A valine lies exposed on a strand of the aldehyde-activating protein from Rhodobacterales, forming a small nonpolar patch with a nearby leucine and glycine. Charged and polar side chains surround it, and a 63-residue minibinder is modelled against this site. All structures and outcomes here are computed, so the effects are plausible predictions that no experiment has checked.

Target sequence: MPELLDVSGKCHCGRISLNGLAEPDMIIACHCTDCQTFSGAPFRAVVILKPENIVIKGDVSQYTKIADSGTERVQGFCGKCGTQIYAAATDKSVYNVRTGFLNQHNKLIPKKHIFGKSAAPWLSSVSETTWLKEGPNSEEMSPFG

Starting binder: GMSEEEFKKDLRNIAERSKKLKFEDQMRLGRNFVKMLMKDGEVTYYTEEEAMKLFEKYVKEAQ

Predicted complex (target, then binder):
Amino acid sequence: MPELLDVSGKCHCGRISLNGLAEPDMIIACHCTDCQTFSGAPFRAVVILKPENIVIKGDVSQYTKIADSGTERVQGFCGKCGTQIYAAATDKSVYNVRTGFLNQHNKLIPKKHIFGKSAAPWLSSVSETTWLKEGPNSEEMSPFG
Amino acid sequence: GMSEEEFKKDLRNIAERSKKLKFEDQMRLGRNFVKMLMKDGEVTYYTEEEAMKLFEKYVKEAQ
């Protein structure tokens, strides 16, 4: 059994916090169009957590939409700053917590990519474009080095 | 900061919600929560170890 990983995060304004114990193999990236629209990004990376493994403090705002699969999901976010936190089952039996919300996101590597049929075709070439070390007027860099 | 009453209520809720975990994992989850609140200045009326003794009590009561 793999060692559990301590995870923690706060929304941008600090009103909502989460800590939990994550299994490192329970990480997926979802490329479905709903995930792309909701996140405003090419895909959504999440770690799948059971409710007994997390503690959430603060008032989470919720939005519910039935996915294309017919599955109803509850999107949790901070109502003040907009930070996206999770997508959960309506009975809260599972929480798909955004890895970008967690301080440990660089250790939370997706093991599977789902809904690849709608993945942005340009993802395969992201390392071949111009990368800048910092802001728009900064020096160029290699994205892996 | 949060009141002592609110803090105790949160610890009881965590103890109940985490019942399926091994004891060591329950204590780990509770300590991470306590540490986070104390780092943020939310809880000033207990030391970390006092809070963890209280949490352990609630974990045993929830058994």

The patch consists of target V55, L21 and G20. The binder lays its second helix across it, while its first helix and the connecting loop reach target V55, K57 and E52. Each variant makes one substitution in the template, meaning the best design so far.

## Variant 1: L21M

The binder's own L21, in the connecting loop, rests against target E52. With methionine there, the design is a poorer predicted binder. M21 touches target E52 and N53, but binder K20 loses target E52 and binder R28 no longer lies against target L4. The longer, unbranched chain may shift how the binder sits.

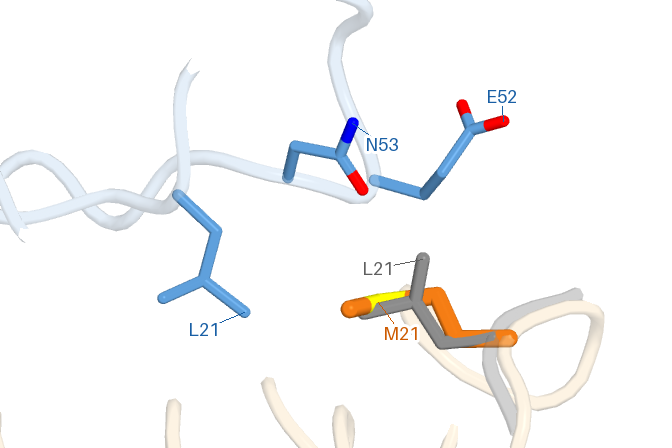
Binder L21M beside target L21, E52 and N53, with the old side chain gray, the new one orange and target residues blue. Each close-up shows one of several predicted models, with close polar atoms joined by dashes; some don't hold up in repeat predictions, and the text doesn't count them.

## Variant 2: L21H

Histidine replaces the same leucine next to target E52. This variant is expected to be a much weaker binder. H21 hydrogen-bonds to target N53 and the E52 backbone, yet binder K20 parts from E52 and binder D25 from target L21. The new bonds apparently cannot make up for the fit that leucine gives.

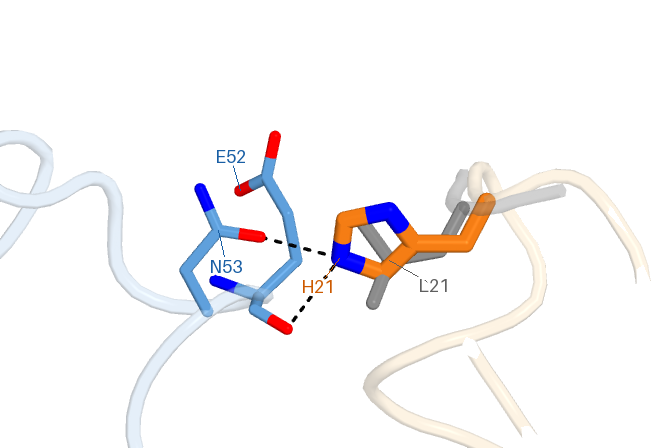
Binder L21H with target E52 and N53.

## Variant 3: D25P

Binder D25, in the second helix, leans on target L21 and is changed to proline. The result is a far poorer predicted binder, with no reliable placement on the target. Proline lacks an amide hydrogen and restricts the backbone, which may distort this end of the helix.

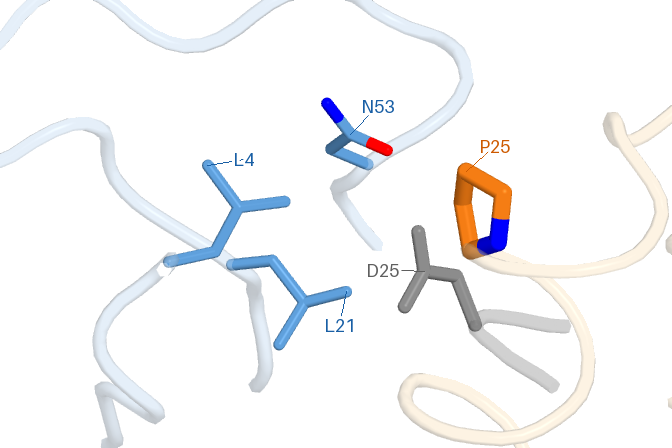
Binder D25P with target L4, L21 and N53.

## Variant 4: L29W

Binder L29 sits in the middle of the site, against target G20, L21, N53 and V55. Tryptophan here is expected to make a much weaker binder. Its binding position is uncertain, but the indole is probably too large for the space leucine fills.

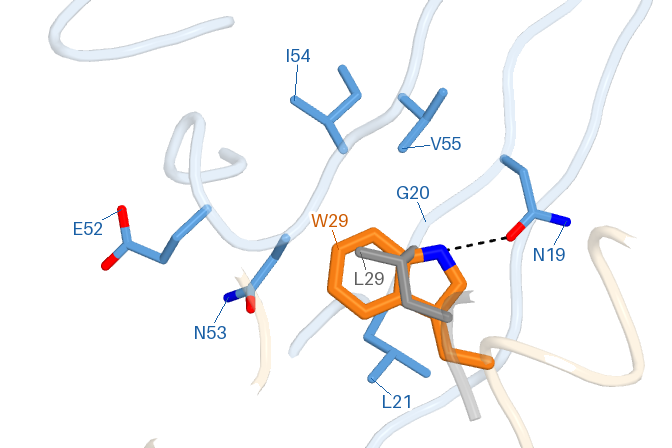
Binder L29W with target residues including G20, L21, N53 and V55.

## Variant 5: K20R

Binder K20, a loop residue lying along target E52, becomes arginine. The variant is a far poorer predicted binder. R20 keeps the positive charge but only grazes E52, suggesting that shape matters here, although that one contact hardly explains so large a drop.

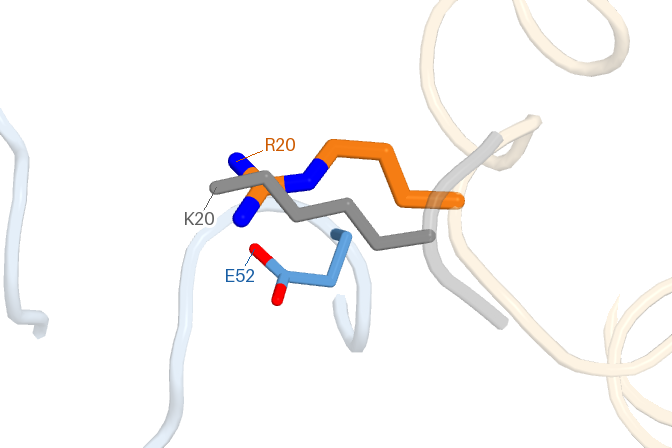
Binder K20R with target E52.

## Variant 6: F33P

Binder F33 covers target V55 from the second helix. Substituting proline gives a much poorer predicted binder, for which no dependable arrangement of the complex emerges. The change removes the aromatic ring and probably kinks the helix as well.

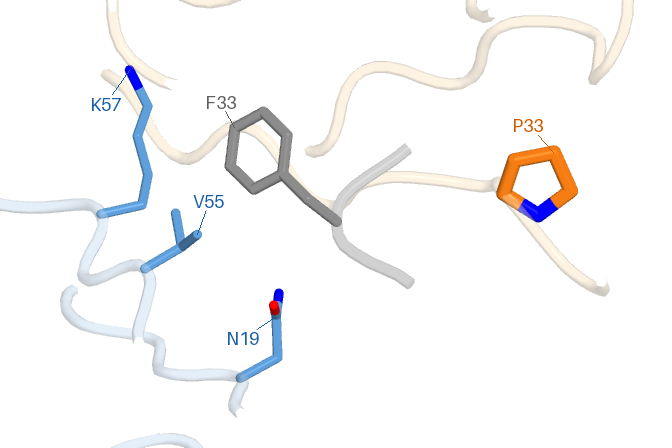
Binder F33P, laid onto the template's pose, with target N19, V55 and K57.

## Variant 7: F33Y

Tyrosine replaces the same phenylalanine over target V55. This is a better predicted binder, and it becomes the template. Y33 keeps V55 and also lies against target K57, while the salt bridge from binder D10 to K57 is lost. A ring with a polar tip plausibly suits the boundary between a valine and a lysine.

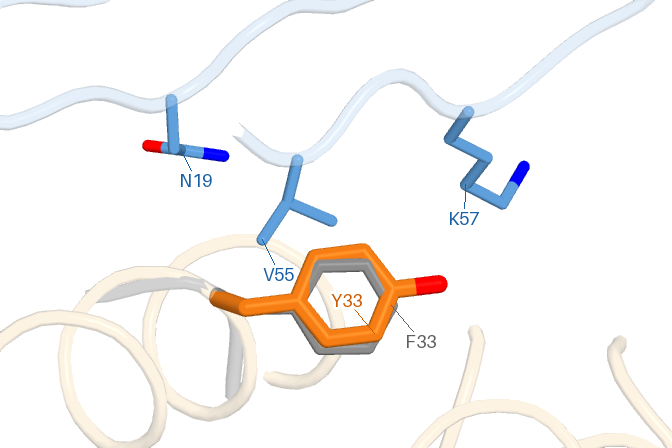
Binder F33Y with target N19, V55 and K57.

## Variant 8: L37R

In the new template, binder L37 on the second helix contacts target K57. With arginine in its place, the design is expected to be a weaker binder. R37 hydrogen-bonds to target S17, and K57 forms salt bridges with binder E6 and D10 but leaves binder Y33. Nonpolar contact along this lysine seems to be worth more than the added ion pairs.

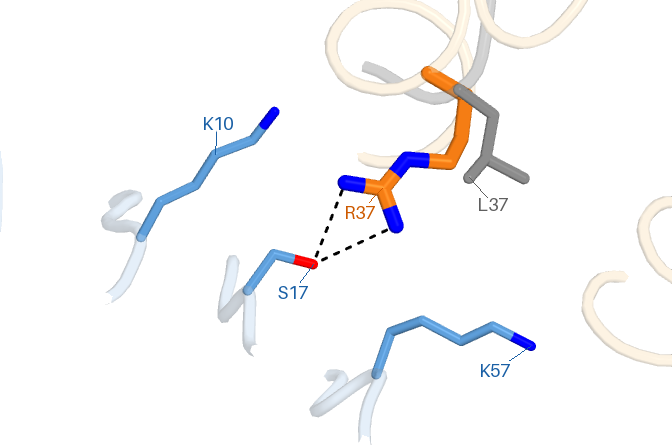
Binder L37R with target K10, S17 and K57.

## Variant 9: N32D

Binder N32 hydrogen-bonds from the second helix to target D6. Changing it to aspartate yields a poorer predicted binder. D32 has nearly the same shape, but it puts a negative charge beside D6 and lacks the amide donor, so repulsion is the likely cause.

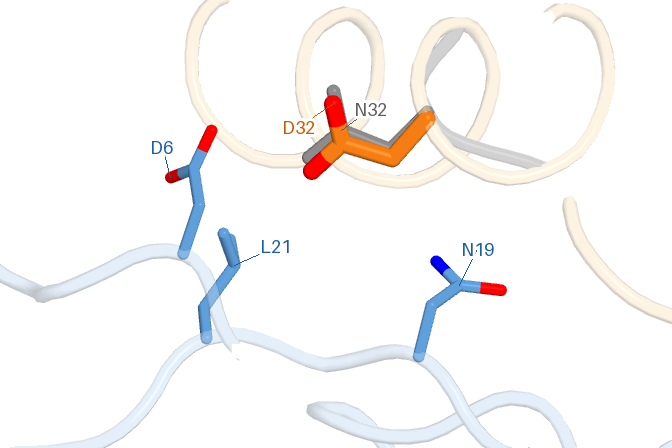
Binder N32D with target D6, N19 and L21.

## Variant 10: S18D

Binder S18, in the first helix, only brushes target E52 and is replaced by aspartate. The variant is expected to be a far weaker binder and cannot be placed with confidence. A larger, negative side chain may be hard to accommodate so near the glutamate.

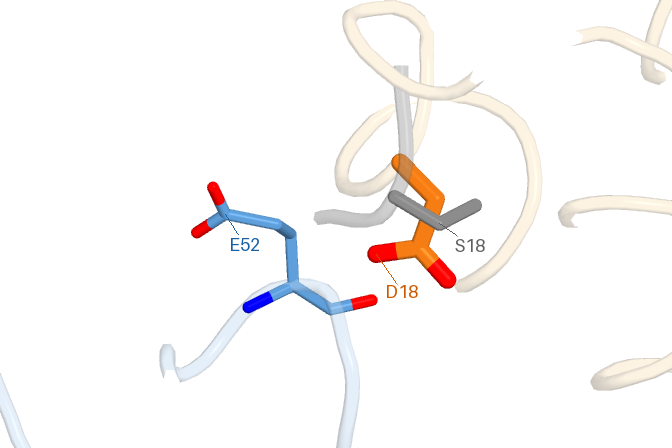
Binder S18D with target E52.

## Variant 11: M36Q

Binder M36, on the second helix, lies against target K10 and S17. Glutamine makes a roughly equivalent predicted binder, so the template keeps methionine. Q36 has only glancing contact with target K10 and N19, while binder E42 gains a salt bridge to target K57. Its similar length, or the new bridge, may offset the looser packing.

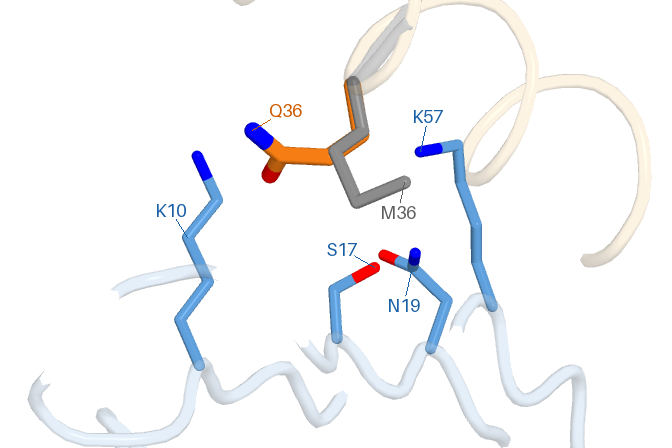
Binder M36Q with target K10, S17, N19 and K57.

## Variant 12: L21R

Back in the loop, arginine replaces binder L21 against target E52. The design is a poorer predicted binder. R21 still touches E52 and hydrogen-bonds to target N53, and binder E42 pairs with target K57, so the contacts do not explain the loss. Taken with methionine and histidine, it suggests a preference for leucine's compact, branched shape.

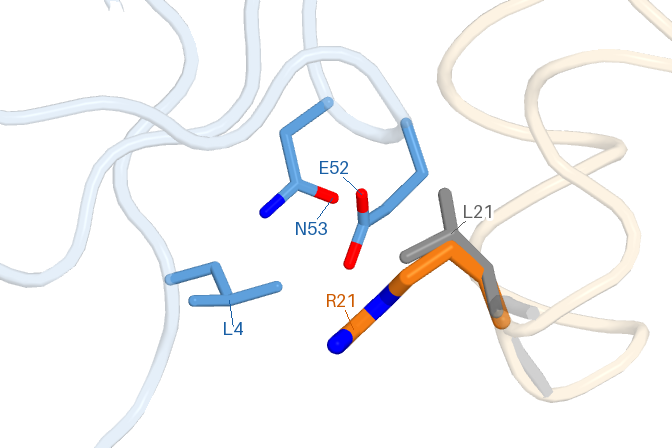
Binder L21R with target L4, E52 and N53.

## Variant 13: M36N

Binder M36, which spans target K10 and S17, now becomes asparagine. A weaker binder is expected. N36 scarcely reaches target N19, and binder M2 and Y33 both lose target K57. Since glutamine is tolerated, the trouble is more likely shortness than polarity.

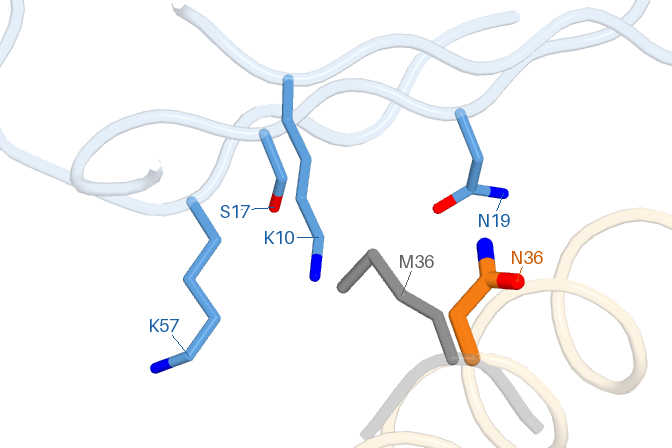
Binder M36N with target K10, S17, N19 and K57.

## Variant 14: L29S

Serine replaces binder L29 amid target G20, L21, N53 and V55. This is a much poorer predicted binder, with no settled position on the target. A small polar group presumably leaves the patch uncovered. Together with tryptophan, it points to a need for a nonpolar side chain of medium size.

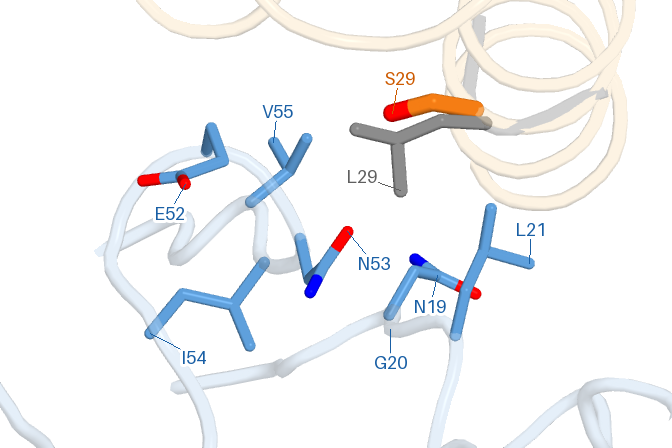
Binder L29S, laid onto the template's pose, with target residues including G20, L21, N53 and V55.

## Variant 15: R28E

From the second helix, binder R28 forms a salt bridge with target D6, hydrogen-bonds to the target L4 backbone and lies across target L4 and L21. With glutamate instead, the design is expected to be a far weaker binder. The modelled complex is unreliable, but charge reversal would probably break both polar interactions and repel D6.

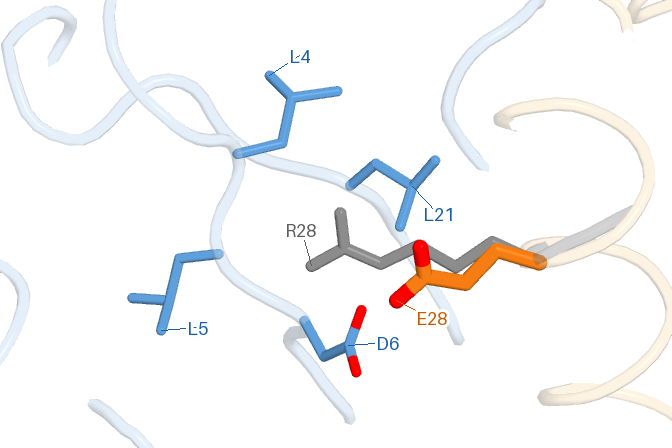
Binder R28E, laid onto the template's pose, with target L4, L5, D6 and L21.

## Variant 16: R17N

Binder R17, in the first helix, hydrogen-bonds to the backbone of target P51. Asparagine here gives a better predicted binder and is carried forward. N17 gives up that bond and makes only faint contact with target E52, so the contacts do not account for the gain. Possibly the shorter chain lets the helix settle more easily.

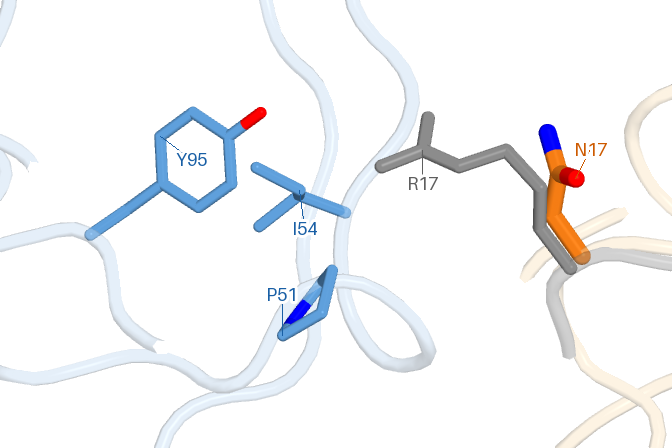
Binder R17N with target P51, I54 and Y95.

## The resulting design

The best design carries F33Y and R17N. It is a far better predicted binder than the starting design, and its interface is modelled with confidence.

Final binder: GMSEEEFKKDLRNIAENSKKLKFEDQMRLGRNYVKMLMKDGEVTYYTEEEAMKLFEKYVKEAQ

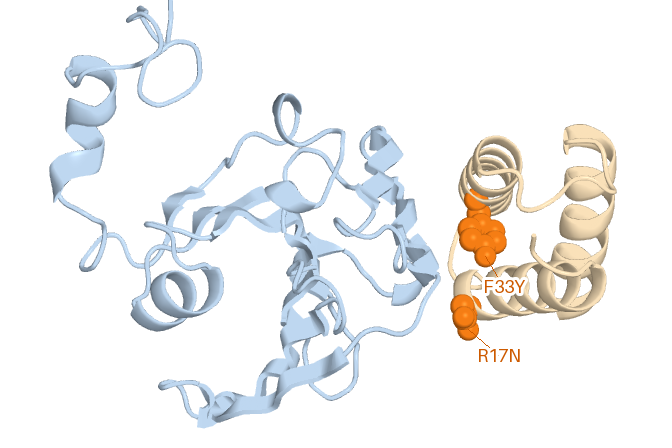
The whole final complex, with the target pale blue, the binder pale orange and the changed side chains, N17 and Y33, as orange spheres.

## What this target wants

The predictions favor a helix that covers the target's nonpolar patch and complements the charges around it. At the center, they prefer leucine at binder position 29 and tyrosine at 33, where the ring spans target V55 and K57, with binder L37 also against that lysine. Target D6 is best met by binder R28 and N32, a positive charge and a neutral donor. Near target K10, which pairs with binder D40, position 36 appears to need the length of methionine or glutamine. Around target E52, the favored binder residues are K20, L21, S18 and N17.

The predictions argue against proline in the second helix, against a much larger or a small polar residue at binder position 29, and against acidic side chains facing target D6 or E52. They also discourage trading the leucines at binder positions 21 and 37 for extra hydrogen bonds or salt bridges.